The target is a response regulator from Chloroflexota.

Target sequence: MREFLAMTNRPSSSNNDMSVPNTSILQDQDSDTKSRHKVLIIEDTQELAEILQATLRRMNLTVFHASHGIRALEVYDAEHPDLVLLDIALPDMQGWKVLDTIKEQRRGGKLPIIIVITAYGDPANRLMGKLQEVHSYLVKPFTPDEIERAVAKALGLDRR

Starting minibinder: QPPRKLNPRERRRARKELIRKAEKLIKIIKKEKGGGELTDKDKDDVMDFSNIQYRIKYDPELADLARELLNQ

Folding the sequences together gives this model.
Amino acid sequence: MREFLAMTNRPSSSNNDMSVPNTSILQDQDSDTKSRHKVLIIEDTQELAEILQATLRRMNLTVFHASHGIRALEVYDAEHPDLVLLDIALPDMQGWKVLDTIKEQRRGGKLPIIIVITAYGDPANRLMGKLQEVHSYLVKPFTPDEIERAVAKALGLDRR
Amino acid sequence: QPPRKLNPRERRRARKELIRKAEKLIKIIKKEKGGGELTDKDKDDVMDFSNIQYRIKYDPELADLARELLNQ
């Protein structure tokens, strides 16, 4: 009698693990968001930030925005973006300080891809970009198409 | 705090600091262009110039001076 119950097509005990089935269902619903790259825009100019958000959302990216360096670090810590668009001229701190802090917090971990967007095209800031090993350095003004191409290249997305 | 206008004493001090840091930066730029390896101190010196440039951005005379020093 008990052998019949143990040997018949009873779902295995691994299938009856309540923690596994719920995780699998949530994982299936999250697959679209898991395939999306996360991008953080650090830009204090609202009009430009809105253009950048619209541009990147059309690329099927998950987009976060911060207008201040302190808030940007909070968002970075919470969301762990794959790519950061960094404006150097922030209202509360210099943008290079934000990058230094990100690198310190992620020592030994994977760093995000950094694309600098800035009005500062002078040799000192360009050299800092090189020393910080940023992926791209874009001087304002730039077009939405230039941002799209830089981000697509950095993330390895196909462009046609 | 955002950059703000400097009073005359702060401005004179910033001018001297800007010139000194620009001299260091010009040497670092020449070293990098010549294929030399930059040290951690060189990176700090580049950051120092970037920091003062940020601090003075609302002072047009100092901003112009910074541009002139680097265009040599």

All the structures and binding outcomes described here are computed, and none has been measured.

## Variant 1: N51D

The binder's N51, on helix 2, hydrogen-bonds to target Q94. Grafting N51D onto the starting design improves its predicted grip on the target. The aspartate keeps that hydrogen bond and adds a salt bridge to target K97, so the gain likely comes from placing a charge beside the lysine with almost no change in shape. This variant becomes the baseline.

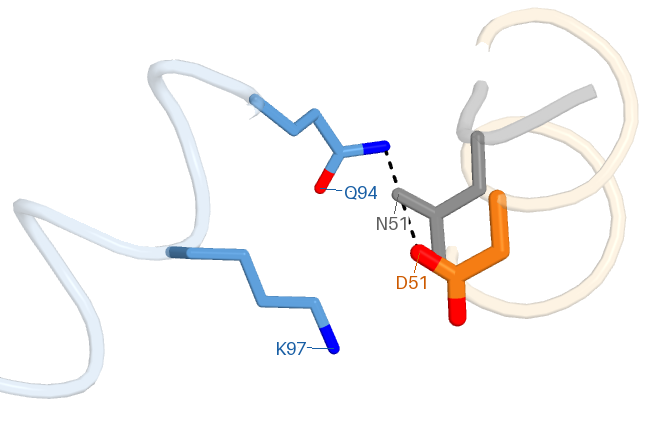
N51D beside target Q94 and K97, with the old side chain in gray, the new one in orange and target residues in blue. Dashes in these pictures mark polar contacts in a single prediction; the discussion ignores those that don't recur across predictions.

## Variant 2: I28L

I28, on binder helix 1, only grazes target L127. Against the baseline, I28L is predicted to be about equivalent. Leucine makes the same glancing contact, which suggests that this position is too peripheral for branching to matter. A salt bridge appears between binder K43 and target D100 without evident benefit, and the mutation is not kept.

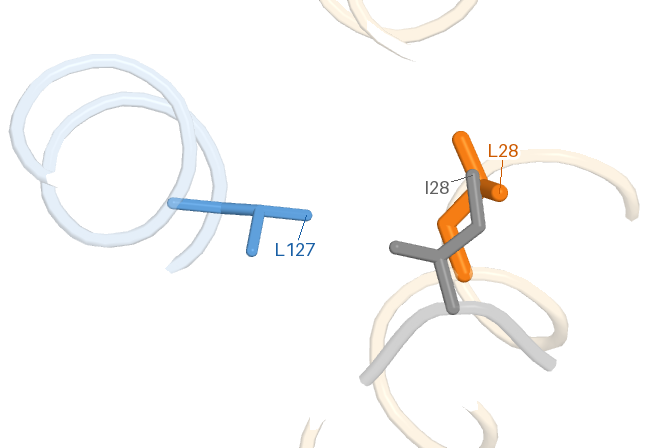
I28L next to target L127.

## Variant 3: I29Q/K43M/V46A

On binder helix 1, I29 rests against target P123; on helix 2, K43 meets target L131, and V46 sits among target L127, M128 and L131. As a result of I29Q/K43M/V46A, predicted affinity decreases sharply. The binder can no longer be placed reliably, and the baseline stands. Making one hydrophobic contact polar while shrinking another could explain the loss, though no single mutation can be blamed.

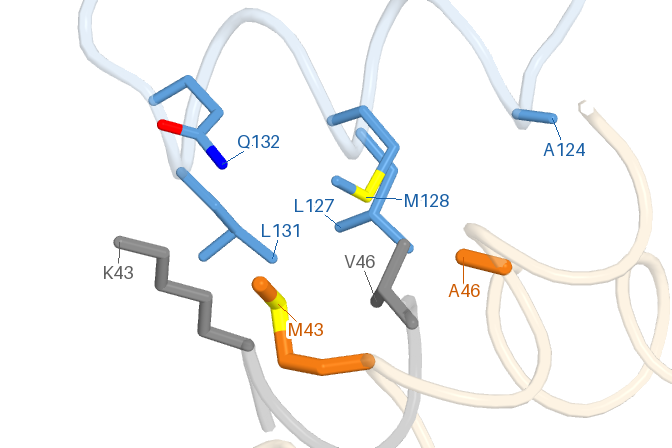
V46A and K43M with target A124, L127, M128, L131 and Q132.

## Variant 4: S50Q

S50, on binder helix 2, makes a backbone hydrogen bond to target Q94. S50Q is predicted to impair binding severely and is dropped. There is no trustworthy bound arrangement to inspect, but a longer polar side chain may push its amide into a spot where it sheds water without finding good partners.

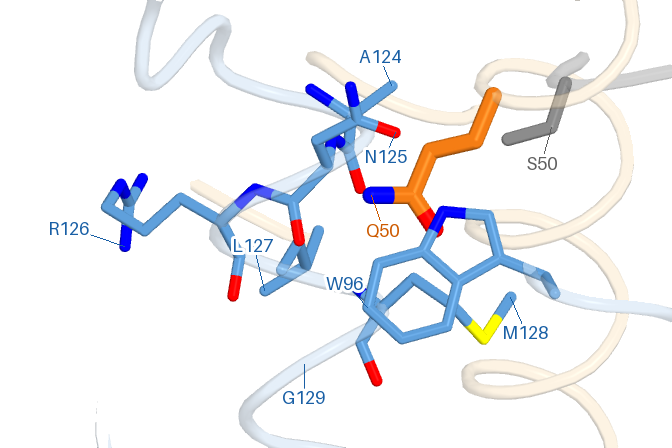
S50Q laid onto the earlier design's pose, near target W96, A124, N125 and M128.

## Variant 5: S50L

The same serine, with its backbone bond to target Q94, now becomes leucine. Here S50L raises predicted binding. The backbone bond survives, and the side chain nestles against target A124, N125 and M128. Since the similarly sized glutamine fares so badly, this site seems to welcome extra bulk when it is nonpolar.

Elsewhere, binder K43 gains a salt bridge to target D100, binder M47 a contact with target K97, and binder Q53 a hydrogen bond to target N125. Binder I29 eases away from target P123, and binder E32 loses a salt bridge to target R126. S50L joins N51D in the baseline.

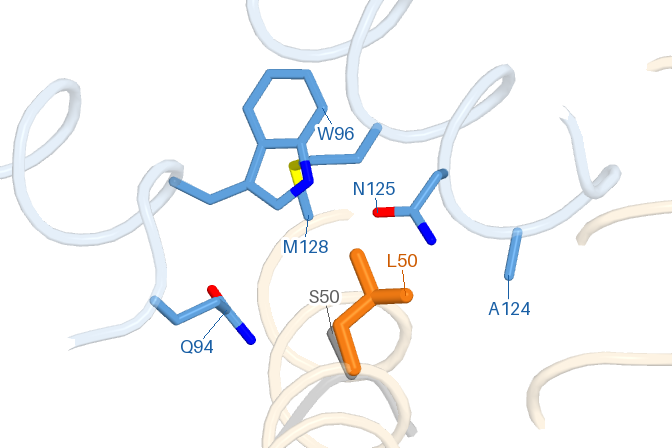
S50L among target Q94, W96, A124, N125 and M128.

## Variant 6: A66E

A66, on binder helix 3, has no consistent contact with the target. When it comes to A66E, modelled binding gets worse. The glutamate lies against target F4, the binder shifts, and its Q53 loses the hydrogen bond to target N125. The new contact probably does not repay the disturbance to the main interface, and alanine stays.

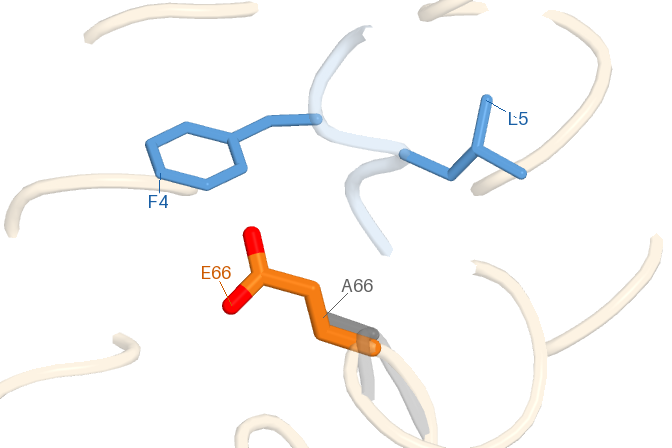
A66E near target F4 and L5, with the old binder laid onto the new pose.

## Variant 7: D42W/D51L/Y54F

All three positions lie on binder helix 2. D42 has no regular partner, D51 engages target Q94 and K97, and Y54 lies against target M93 and Q94 while hydrogen-bonding to the backbone of target L90 and M93. Grafting D42W/D51L/Y54F onto the baseline loosens its predicted grip.

The binder docks differently: W42 leans on target L127 and K130, L51 holds nothing, and F54 merely brushes target L131. Removing polar anchors while adding a large aromatic group elsewhere may favor this other arrangement. The variant is set aside.

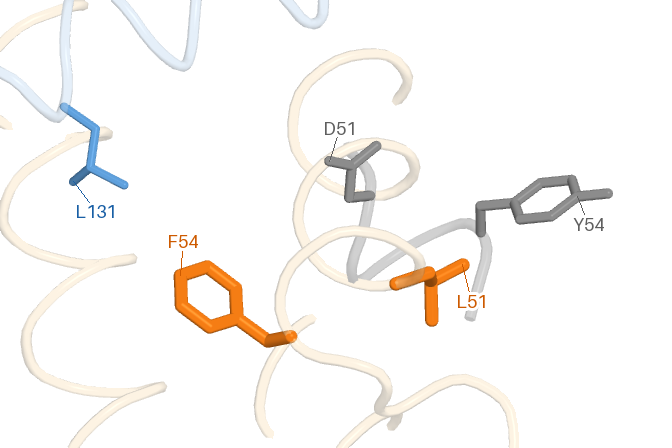
Y54F and D51L with target L131, the old binder laid onto the new pose.

## Variant 8: E32K/K43I/F49I

E32, on binder helix 1, contacts target L127 and forms a salt bridge with target K130. On helix 2, K43 pairs with target D100 and lies along target M128 and L131, while F49 covers target A124. Compared with the baseline, E32K/K43I/F49I is predicted to be far weaker and is discarded. No dependable complex emerges. Plausibly, losing both salt bridges and putting a positive charge near target K130 is costly, though the missing aromatic ring may matter too.

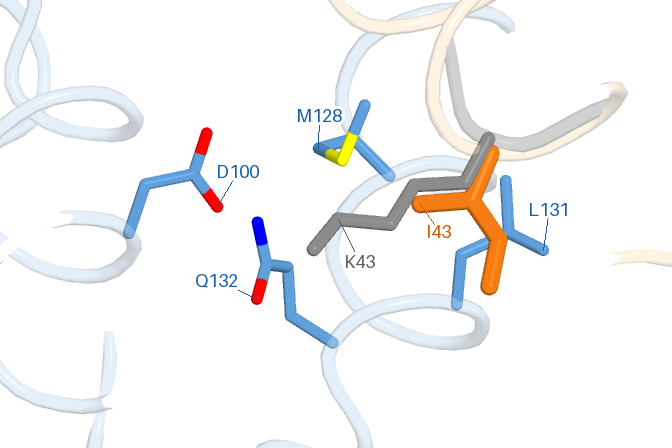
K43I laid onto the earlier design's pose, with target D100, M128, L131 and Q132.

## Variant 9: I29L/I52V/Y54F

Binder I29 now only skims target P123 and L127, and I52 on helix 2 makes no lasting contact. Binder Y54 still lies on target M93 and Q94, bonded to the loop's backbone. As a result of I29L/I52V/Y54F, computed affinity increases, and all three mutations enter the baseline.

L29 settles against target P123 and L127, V52 stays out of contact, and F54 keeps the ring contacts without the hydrogen bonds. Binder L38 gains contact with target L127, while binder K43 leaves target D100 to lie against target Q132, near the like-charged K103. Better packing around target L127 is a reasonable explanation, but the individual contributions cannot be separated.

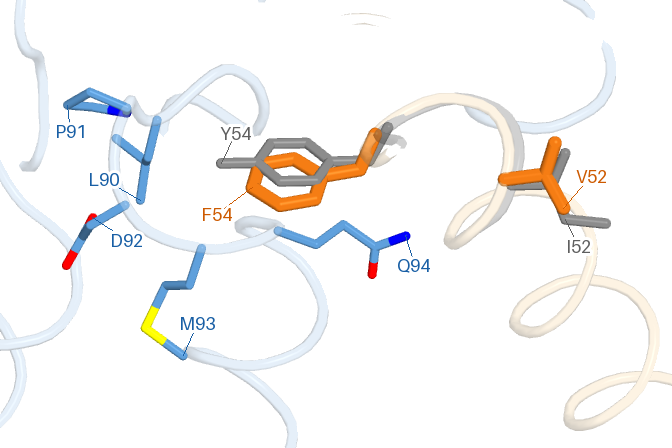
Y54F and I52V with the target loop from L90 to Q94.

## Variant 10: L38M/V46Y/F54V

L38, in a binder loop, touches target L127 and L131; binder V46 meets target M128, and binder F54 covers target M93 and Q94. L38M/V46Y/F54V is expected to impair binding greatly and is not kept. The binder's placement becomes uncertain. Tyrosine may be too large for the space at position 46, and valine too short to replace the ring at 54.

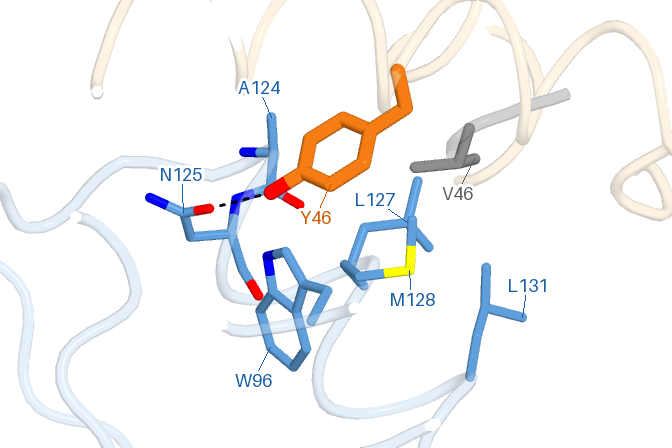
V46Y with target W96, A124, N125, L127, M128 and L131.

## Variant 11: E23K

E23, on binder helix 1, has no persistent target partner. Here E23K keeps predicted binding about steady. The lysine finds no partner either, which likely explains why reversing the charge matters little. Binder K43 moves away from target K103 and Q132, and the baseline is unchanged.

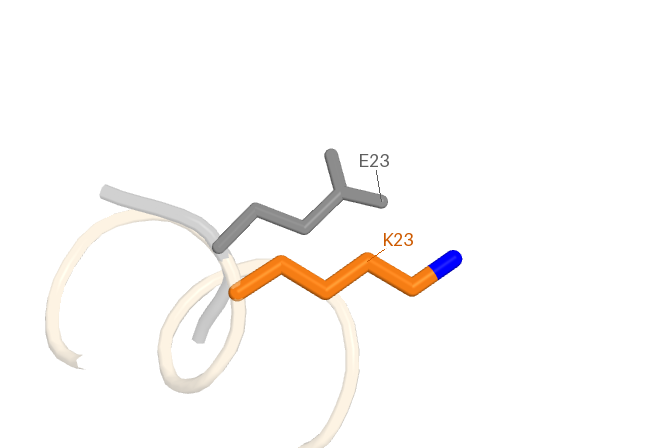
E23K, with no target residue close enough to draw.

## Variant 12: L38M/K43Y/F54L

Binder L38 rests on target L127 and L131, binder K43 on target M128, L131 and Q132, and binder F54 on target M93 and Q94. With L38M/K43Y/F54L, modelled binding gets much worse. The binder shifts, none of the new side chains holds a stable contact, and its D51 loses the hydrogen bond to target Q94. Reshaping both ends of the interface together probably unseats it, and the baseline stands.

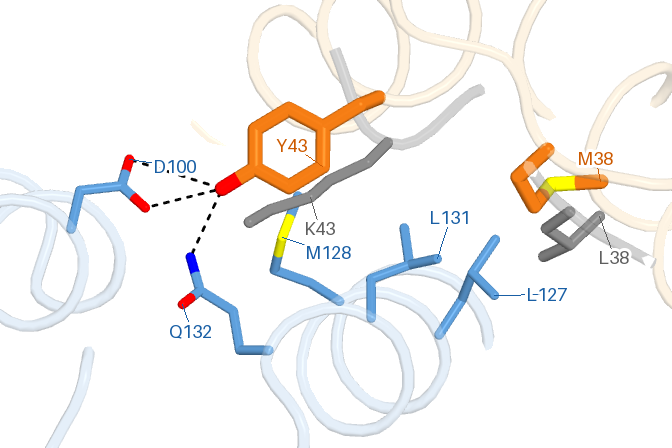
K43Y and L38M with target D100, L127, M128, L131 and Q132.

## Variant 13: L29F/K43I/D51A

Binder L29 fits against target P123 and L127, binder K43 runs along target M128, L131 and Q132, and binder D51 holds target Q94 and K97. Adding L29F/K43I/D51A to the baseline greatly loosens its predicted grip, so the set is dropped. No convincing docking remains. Alanine cannot make the aspartate's salt bridge, and the bulkier phenylalanine or branched isoleucine may also fit poorly.

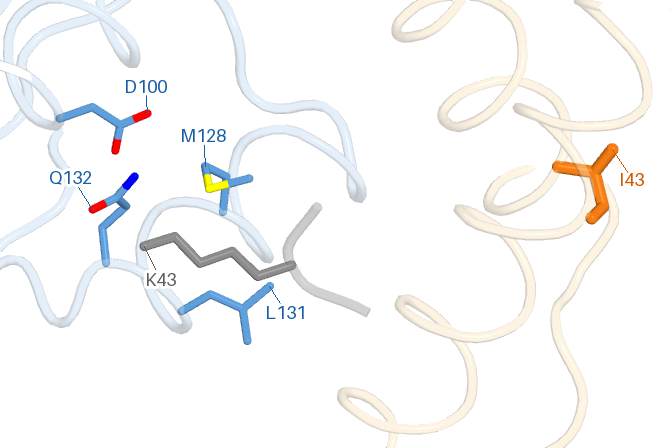
K43I overlaid on the earlier design's pose, beside target D100, M128, L131 and Q132.

## Variant 14: E23K/F54Y/R55Q

Binder F54 lies against target M93 and Q94, while E23 on helix 1 and R55 on helix 2 have no regular target contacts. Against the baseline, E23K/F54Y/R55Q is predicted to be stronger, and all three mutations are carried forward.

Y54 keeps the ring contacts and restores the hydrogen bonds to the backbone of target L90 and M93; K23 and Q55 remain unengaged. The hydroxyl is the likeliest contributor, since E23K alone changes little, but R55Q is never tested separately. If so, variant 9 gains despite losing the tyrosine.

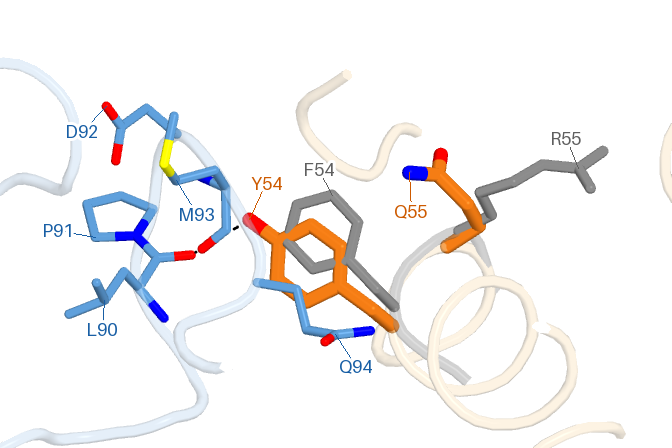
F54Y and R55Q with target L90, P91, D92, M93 and Q94.

## Variant 15: K30R

K30, on binder helix 1, makes no sustained contact with the target. K30R is predicted to make little difference to binding. Arginine preserves the charge and also stays unengaged, so the target presumably sees the same surface. Lysine is retained.

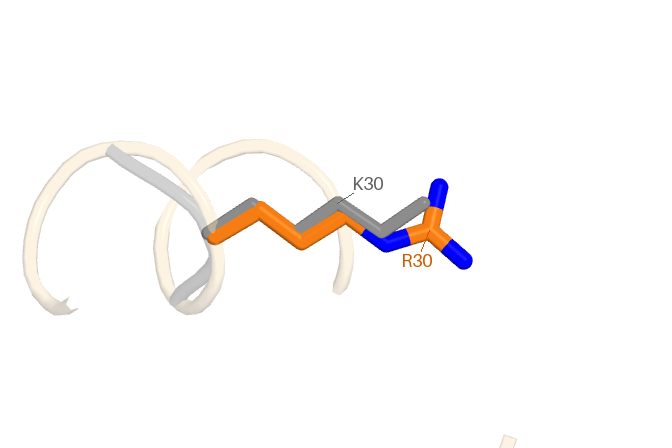
K30R, with no target residue near enough to show.

## Variant 16: D40A

D40, early in binder helix 2, lacks a stable target partner. Here D40A keeps computed binding roughly steady. Alanine gains no contact, and the lost charge appears dispensable for binding. The mutation is not adopted.

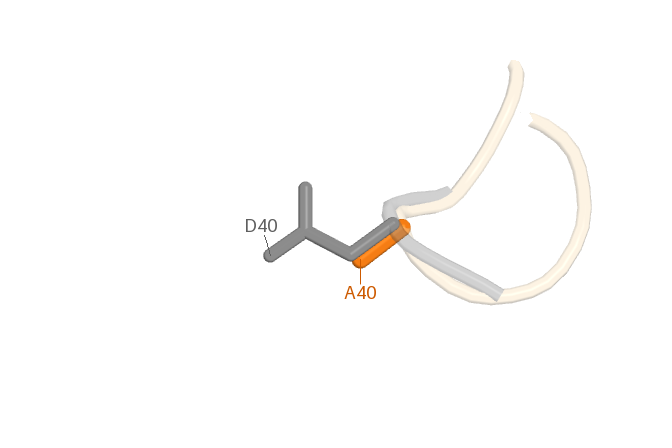
D40A, with no target residue within drawing range.

## Variant 17: D64A

D64, on binder helix 3, does not consistently touch the target. As for D64A, predicted binding stays about where it was. Alanine is equally uninvolved, as one would expect outside the interface, and the baseline keeps its aspartate.

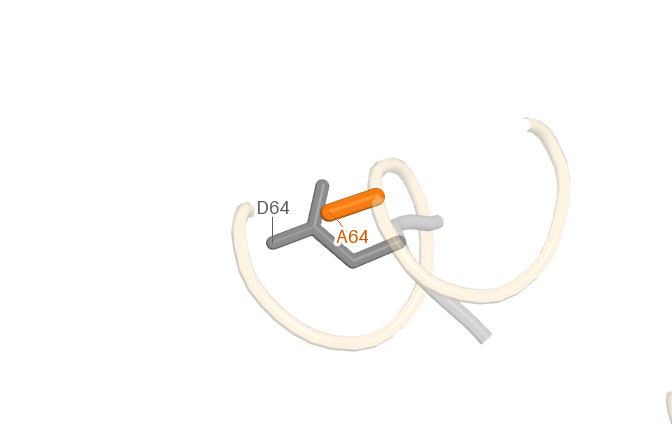
D64A, with no target residue close enough to appear.

## The final design

The best design is variant 14, which carries E23K/I29L/S50L/N51D/I52V/R55Q relative to the start. It is predicted to bind far better than the starting design, with a confidently modelled interface.

Final sequence: QPPRKLNPRERRRARKELIRKAKKLIKILKKEKGGGELTDKDKDDVMDFLDVQYQIKYDPELADLARELLNQ

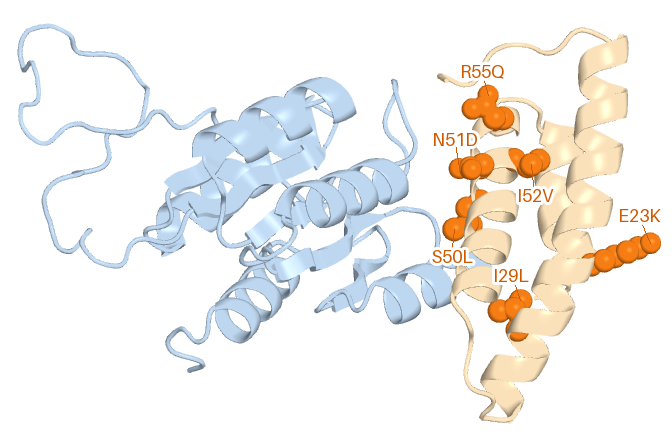
The final complex, with the target in pale blue, the binder in pale orange and side chains that differ from the start as orange spheres.

## What this target wants

The predictions favor nonpolar cover for the target's helical patch of P123, A124, L127, M128 and L131. The binder supplies it through L25, L29, L38, V46, F49 and L50, with M47 extending to target W96 and K97. Position 50 has the clearest evidence: leucine beats serine, and glutamine is far worse than either.

Around that patch, they favor well-placed polar groups. An aspartate at binder position 51 engages target Q94 and K97 and helps on its own. Binder E32 pairs with target K130, and binder Q53 bonds to target N125. Position 54 appears to suit an aromatic ring, probably best a tyrosine that reaches the backbone of target L90 and M93.

The predictions disfavor glutamine at binder position 50 and glutamate at 66. They also disfavor every combination that replaces binder E32, L38, K43, V46, F49 or D51, removes the ring at 54, or puts glutamine or phenylalanine at 29, although none of those changes is tested alone. Single mutations at binder positions 23, 28, 30, 40 and 64, at or beyond the edge of the interface, leave predicted binding essentially unchanged.